The target is a yeast cell wall synthesis Kre9/Knh1-like N-terminal domain-containing protein from Polyporales.

Target sequence: MRSVAALLTFAVSAFAYSVTEPSNPTVWTNGDSTEVVSWTKVVTDPANFTIVLVNQHVDPPTQQVLATLVDGSMGSVAVIAPRAVAGQRYQVNLVQDAQHLDSILAQSGEFTITN

Starting minibinder sequence: SLAKFVKLFAKQLLVVFKDSKDPEQREIFDKVLAFQEAGDVEGLVKYYKENRDKIIEQYRKVIQ

This is the structural model for those sequences.
Amino acid sequence: MRSVAALLTFAVSAFAYSVTEPSNPTVWTNGDSTEVVSWTKVVTDPANFTIVLVNQHVDPPTQQVLATLVDGSMGSVAVIAPRAVAGQRYQVNLVQDAQHLDSILAQSGEFTITN
Amino acid sequence: SLAKFVKLFAKQLLVVFKDSKDPEQREIFDKVLAFQEAGDVEGLVKYYKENRDKIIEQYRKVIQ
């Protein structure tokens, strides 16, 4: 039985938040380096969101909040790069709020974090 | 540029520290707000550079 719920959720919104940075060629440096997350939105998208760094390709999967109460109308926000395990296949999720990390509004392409 | 980053990050600092009762976070909020209201970008950048580790540490505490 395939999950149809995810497809139905997508069909409700023809345009939605879309993460434009980070993307596949992006490399973030671990530690206190300064990075930028950028996106596009449509007028019907939620006004605010939380940014979460995730890696669902390691065991256990990791997640770390990078920013809260982000104003979606800004198109970009400065974040402090995470203290994470260096690796590949990291993504950022834009989520409704920090208490609902599974309420994903958008997800970036996979990118690399180095030391 | 550092000035562009600091102006963008300052907006985030003001949002996340707005209702904090922690004295150190209140001080950061008040300083950043004062520089922003004065349009004093040079002062804001200097303040950030001089207090970077503290500001980052407090920011991470709030967003976690």

All structures and binding effects described here are computed, not measured.

The first variant is Q12N+V15M, in the binder's helix 1. Q12 hydrogen-bonds to the backbone of target T68 and rests against target V77, while V15 lies on target L69. Predicted affinity increases, and this variant becomes the parent sequence. N12 keeps the V77 contact and bonds to the backbone of both T68 and L69. M15 only grazes L69. Elsewhere, binder I63 gains contact with T68, and binder Y59 loses its backbone bond to target L66. The shorter amide may fit this target loop better, but neither swap is tested alone.

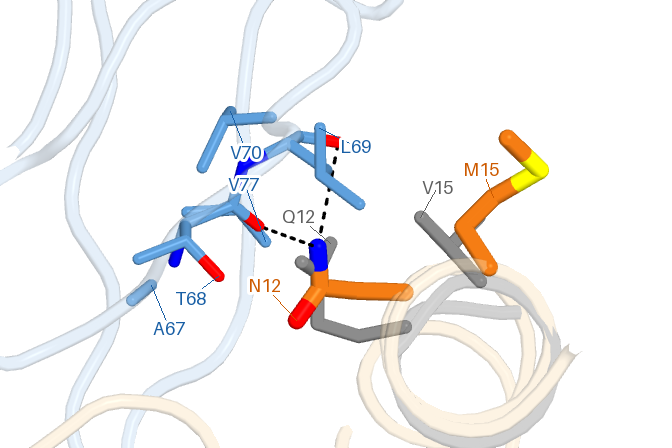
Q12N+V15M near target T68, L69 and V77, with old side chains in gray, new ones in orange and target residues in blue. Each close-up shows one of several predicted models, with close polar atoms joined by dashes; the text goes by what most predictions agree on, which may be fewer bonds.

L8E puts a carboxylate in place of a helix 1 leucine that lightly brushes target M74, S76 and A78. The calculation strongly disfavors it and finds no reliable placement for the binder. A likely reason is the cost of taking a charge out of water beside a largely nonpolar patch.

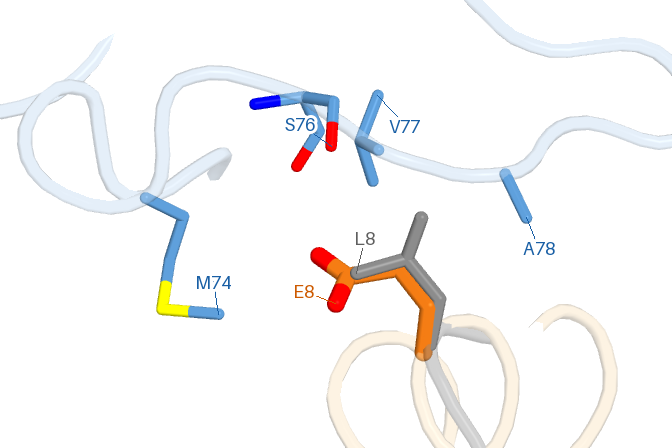
L8E overlaid on the parent's pose, beside target M74, S76, V77 and A78.

L8M+N12H changes the same leucine along with the asparagine that bonds to the backbone of target T68 and L69. Predicted affinity decreases sharply, and the binding geometry becomes uncertain. A histidine ring may be unable to reproduce the amide's hydrogen bonds, although the more flexible methionine could also be responsible.

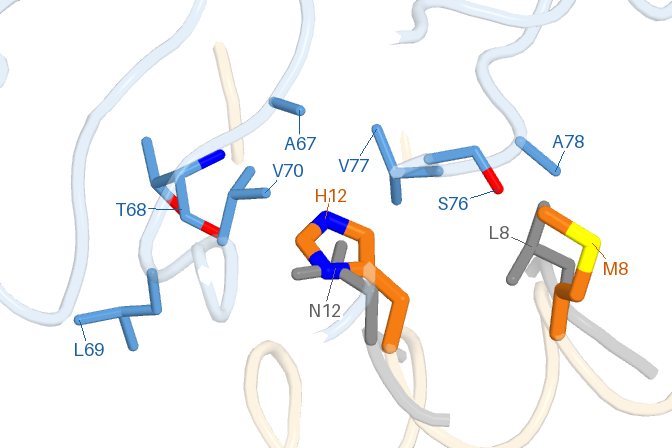
L8M+N12H with target T68, L69, S76, V77 and A78.

F29Y+K49E alters helices 2 and 3, at positions that make no lasting contact with the target. The pair is favored by the calculation and joins the parent sequence. Neither new residue engages the target steadily, so contacts do not explain the gain. An effect on the binder's own fold or overall charge is possible.

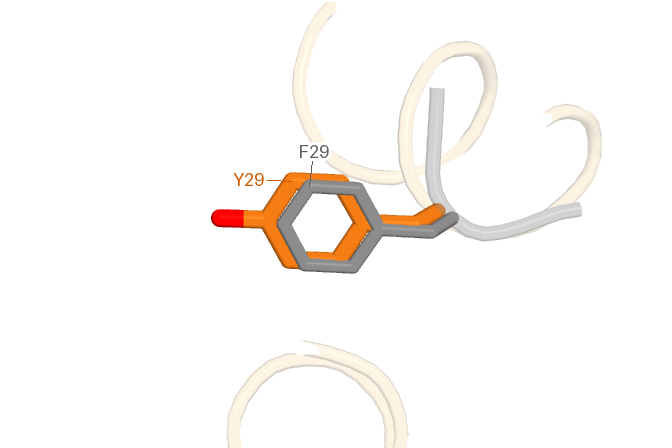
The F29Y swap, with no target residue near enough to draw.

K4R exchanges one positive side chain for another in helix 1, where the lysine has no regular partner on the target. Predicted affinity decreases, so K4 stays. The arginine just reaches target V36 and S76, and these faint contacts offer no clear reason for the loss.

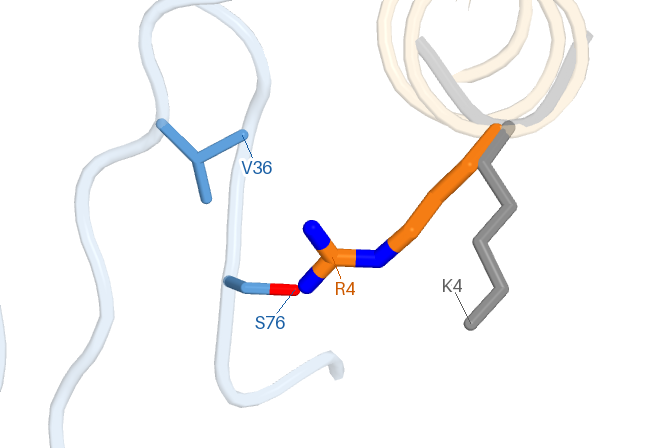
K4R beside target V36 and S76.

V16H+R52Y changes residues at the margins of the interface. V16 in helix 1 skims target T68 and L69, and R52 in helix 3 skims target G31, D32 and S33. This variant is heavily disfavored by the calculation, which yields no dependable complex. Histidine might crowd the target loop, or removing arginine might forfeit an attraction to the acidic D32; the effects cannot be separated.

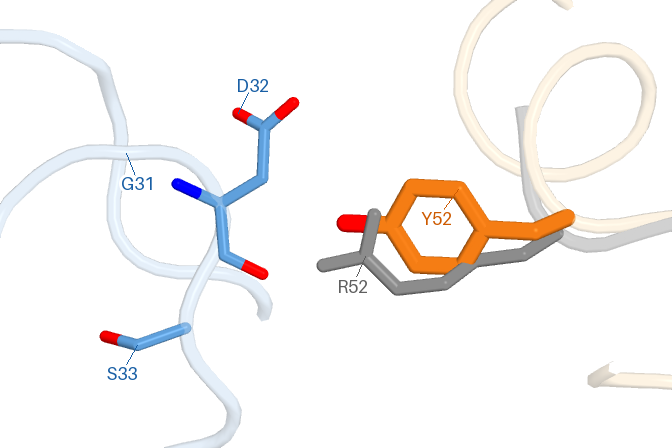
R52Y overlaid on the parent's pose, near target G31, D32 and S33.

V16I adds a single carbon to the valine bordering target T68 and L69. The result is a large decrease in predicted affinity, with no well-defined bound arrangement. There may be little spare room beside this loop, though no contacts are available to confirm it. Even a chemically conservative swap can be costly in a prediction.

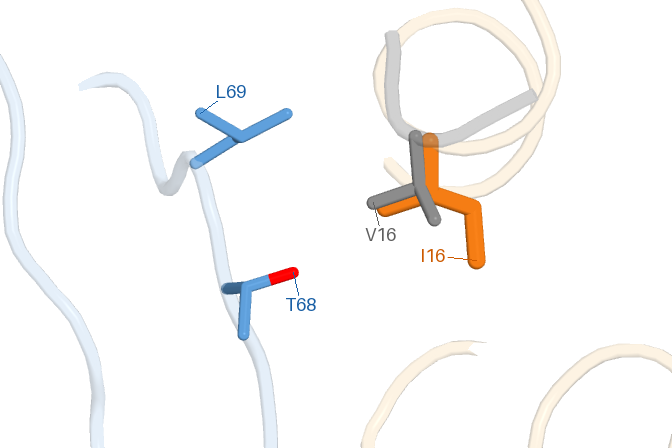
V16I next to target T68 and L69.

F5M+V16M places methionines toward both ends of helix 1. F5 sits against target T34, A78 and V79, and V16 lightly touches target T68 and L69. Predicted affinity falls steeply. M5 now meets target T34 and V36, and M16 meets target A67. Binder N12 gives up its bonds to T68 and L69 for the backbone of A78, and binder I63 loses contact with T68. This suggests that helix 1 has shifted on the target, and that its new contacts do not repay the lost hold on the loop.

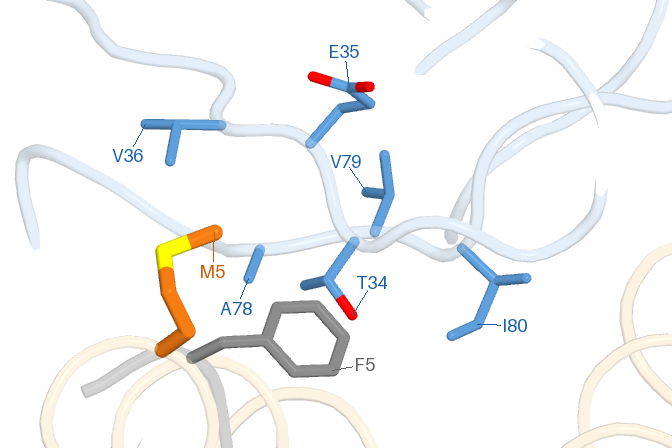
F5M among target T34, V36, A78 and V79.

F5Y+F9Y adds a hydroxyl to each of two helix 1 rings: F5, which lies on target T34, A78 and V79, and F9, which lies on target I80. The calculation disfavors the pair by a wide margin and cannot settle on a binding mode. Burying a hydroxyl without a hydrogen-bond partner is a plausible penalty at either position.

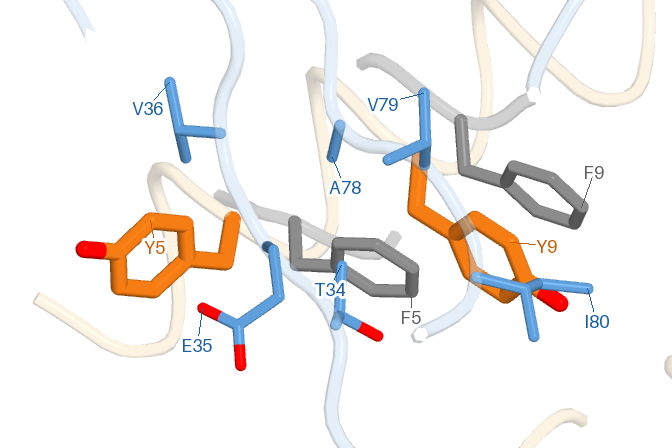
F5Y+F9Y facing target T34, A78, V79 and I80.

I56L moves the branch point of a helix 3 side chain that presses against target I80. Predicted affinity goes down, and the parent sequence keeps its isoleucine. Leucine still contacts I80, so the difference probably lies in finer details of shape. Equal size and similar hydrophobicity do not guarantee an equal fit.

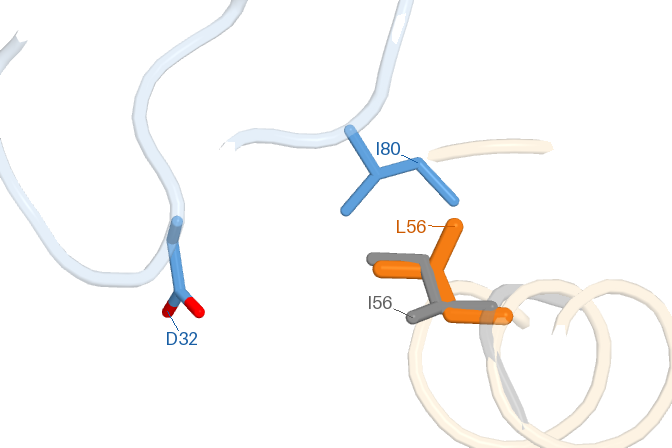
I56L with target D32 and I80.

F5K replaces the ring lying on target T34, A78 and V79 with a flexible, charged chain. Predicted affinity increases, and the swap is carried into the parent sequence. K5 leans on target V36, while binder L8, F9 and Y59 gain contacts with target V77, A78 and A67, respectively. Lysine can pack with its hydrocarbon stem while leaving its charge in water, which may let the neighboring residues settle closer. Methionine also removed the ring, but its effect was entangled with V16M.

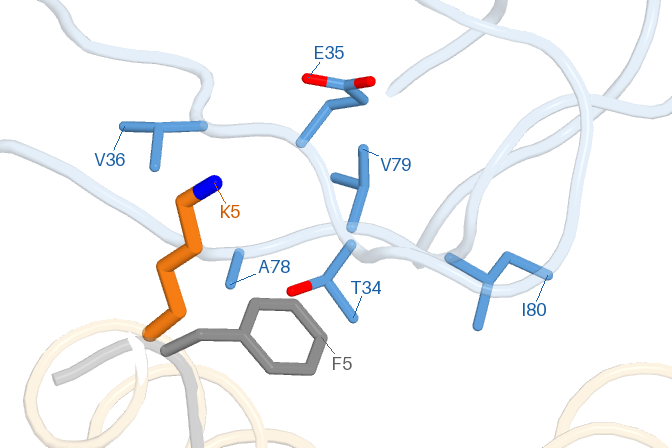
F5K beside target T34, V36, A78 and V79.

V32I enlarges a helix 2 residue that has no persistent contact with the target. It is strongly disfavored by the calculation. I32 also stays off the target, yet binder N12 loses its bonds to target T68 and L69, while binder K5, R52 and Y59 form bonds to the backbone of target T34, D32 and L66, respectively. Extra bulk within the binder may alter how its helices are presented.

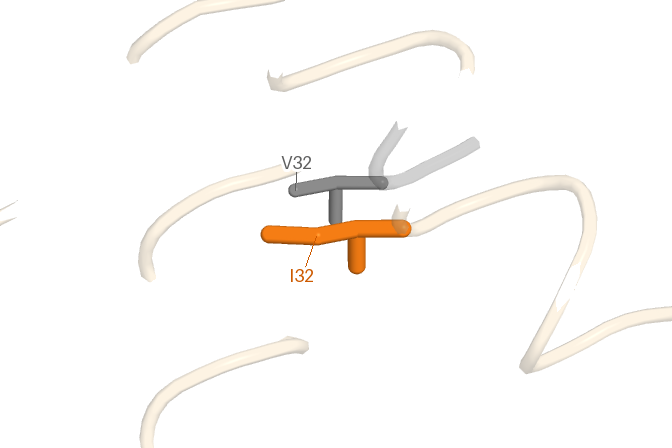
The V32I swap, with no target residue within drawing distance.

L2F+V16I pairs a swap near the start of helix 1, where L2 has no stable target contact, with one at the valine grazing target T68 and L69. Predicted affinity decreases. F2 brushes target T34 and I16 sits against L69. Binder R60 gains a salt bridge to target D32, but it and binder Y59 both lose contact with target I80. The new polar interactions apparently fail to make up for the lost packing.

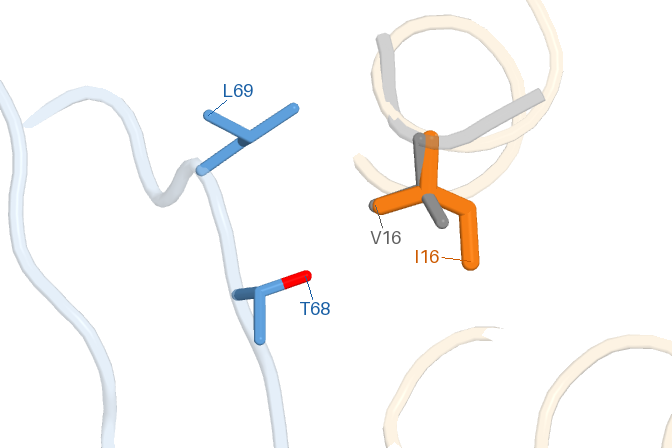
V16I alongside target T68 and L69.

K11M removes the charge from a helix 1 residue that rests on target M74. A large drop in predicted affinity follows. M11 still touches M74, but binder L8 moves from target V77 to V36, and binder N12 switches from the backbone of target T68 and L69 to that of A78. The lysine may help position the helix in a way that an uncharged chain does not.

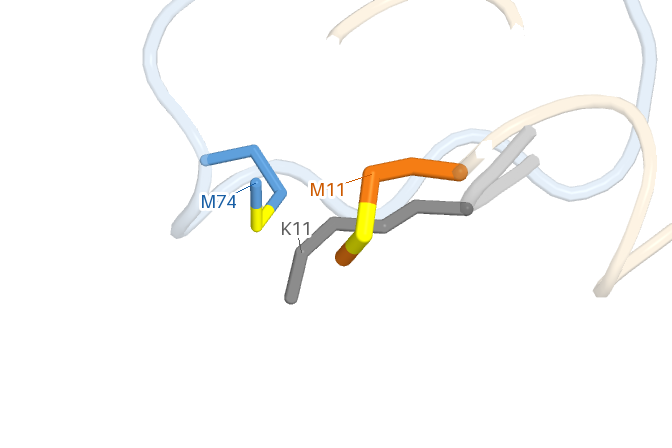
K11M next to target M74.

L33K+Q36L makes one helix 2 position charged and another nonpolar; neither original residue is in steady contact with the target. The calculation strongly disfavors the combination. The new side chains also stay out of the interface, while binder N12 again trades target T68 and L69 for A78. The effect seems indirect, perhaps arising from altered packing between the binder's helices.

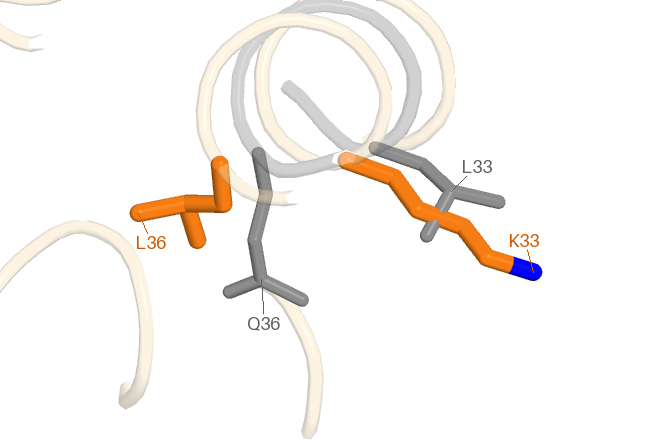
L33K+Q36L, with no target residue close enough to show.

L2F on its own puts a ring at the helix 1 position where leucine lacks a consistent target partner. Predicted affinity is essentially unchanged, and the parent sequence stays as it is. F2 makes no lasting contact either. This points to V16I, alone or in combination, as the likelier source of the loss in L2F+V16I.

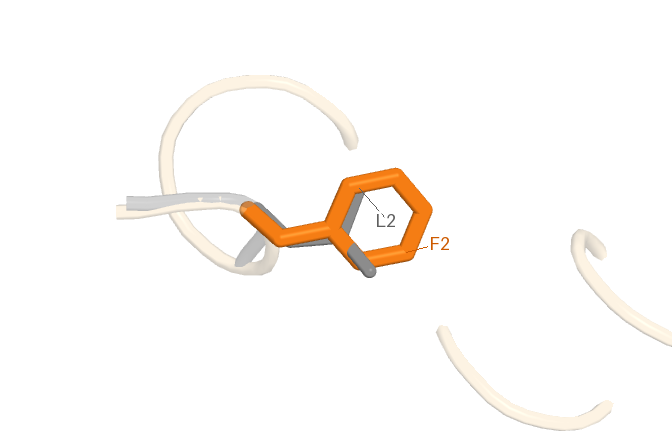
The L2F swap, with no target residue in drawing range.

K7E+Q36L reverses a charge in helix 1 and removes an amide in helix 2, both at sites without sustained target contact. The variant is disfavored by the calculation. Neither replacement settles on the target, but binder K11 leaves target M74, and binder N12 moves its bonding from target T68 and L69 to A78. Q36L is shared with L33K+Q36L, which shows the same N12 shift, but its own role is not isolated.

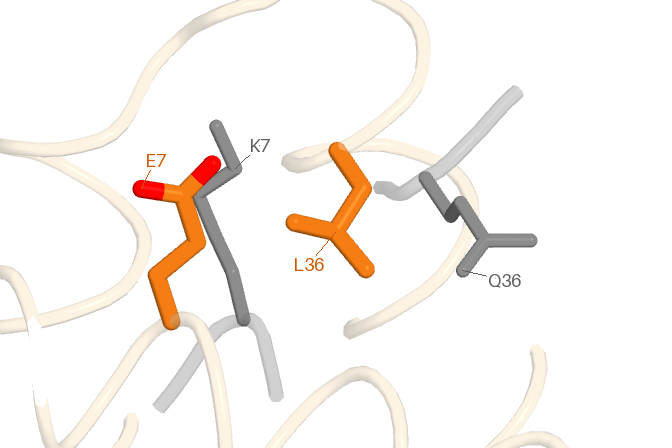
K7E+Q36L, with no target residue near enough to appear.

K11M+V16I changes both the lysine on target M74 and the valine at the edge of target T68 and L69. Predicted affinity decreases greatly. M11 retains the M74 contact, I16 only skims T68, and binder N12 once more leaves the loop for the backbone of target A78. Each swap has been disfavored separately, and there is no sign that they compensate for one another.

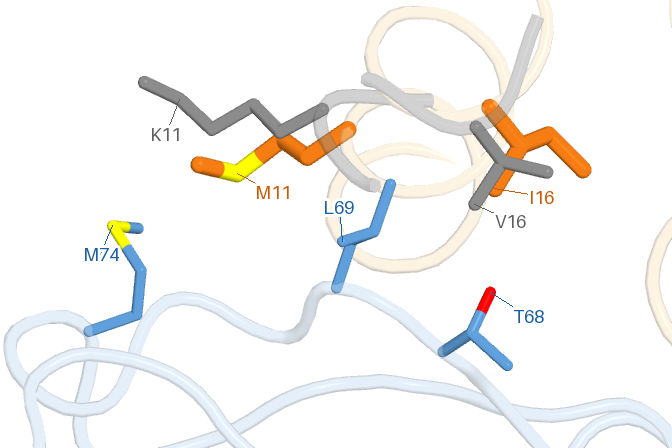
K11M+V16I with target T68, L69 and M74.

L8F enlarges the helix 1 leucine, which in the current parent sequence nestles against target S76 and V77. The calculation heavily disfavors it and gives no trustworthy bound structure. A rigid ring may fit poorly against this strand. Together with L8E, this suggests that both shape and nonpolar character matter here.

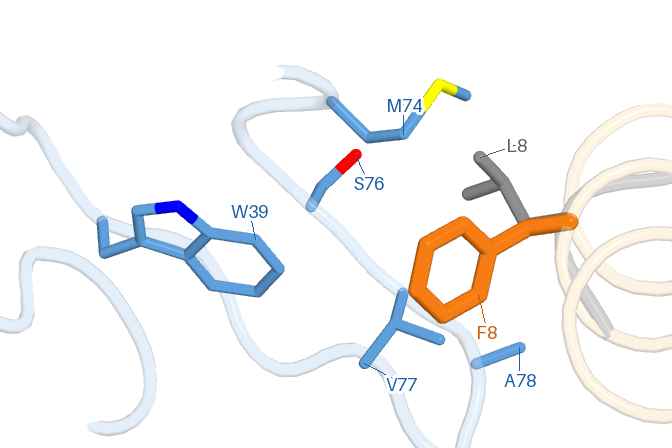
L8F near target W39, M74, S76, V77 and A78.

The best design overall carries F5K+Q12N+V15M+F29Y+K49E. Its predicted affinity is far higher than that of the starting sequence, and its interface is modelled with confidence.

Final sequence: SLAKKVKLFAKNLLMVFKDSKDPEQREIYDKVLAFQEAGDVEGLVKYYEENRDKIIEQYRKVIQ

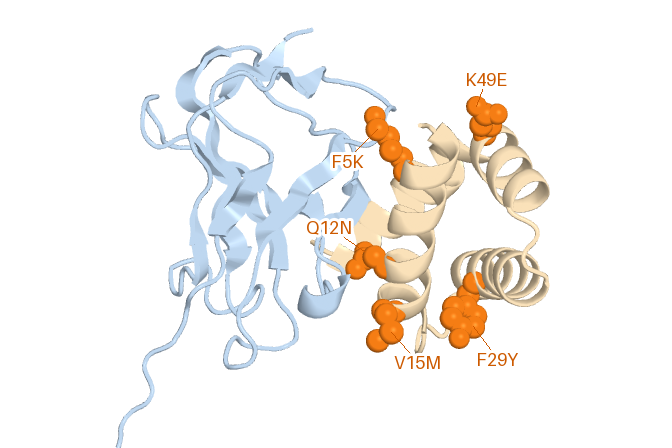
The whole final complex, with the target in pale blue, the binder in pale orange and the side chains that differ from the start as orange spheres.

The predictions favor a binder that meets this target with helices 1 and 3. In helix 1, they favor a short amide at position 12 that bonds to the backbone of target T68 and L69; every variant seen to lose those bonds is disfavored. Around it, leucine at 8 fits target S76 and V77, and phenylalanine at 9 covers target A78 and I80. Lysine is preferred to phenylalanine at 5, beside target V36, and to methionine at 11, beside target M74.

In helix 3, isoleucine at 56 is favored over leucine against target I80. The modelled interface also uses the ring of Y59 on target A67 and I80, and the nonpolar I63 on target V65, L66 and T68. The long side chain of binder R60 lies along target I80 and R83 and hydrogen-bonds to target Q64 and the A81 backbone. Alternatives at 59, 60 and 63 are untested.

The calculations argue against an acidic or aromatic residue at binder position 8, tyrosines at 5 and 9 together, and arginine at 4. They also favor keeping valine at 16, since every variant with a larger residue there fares worse. Positions away from the interface deserve the same care, because a swap as small as V32I can undo the modelled hold on the target loop.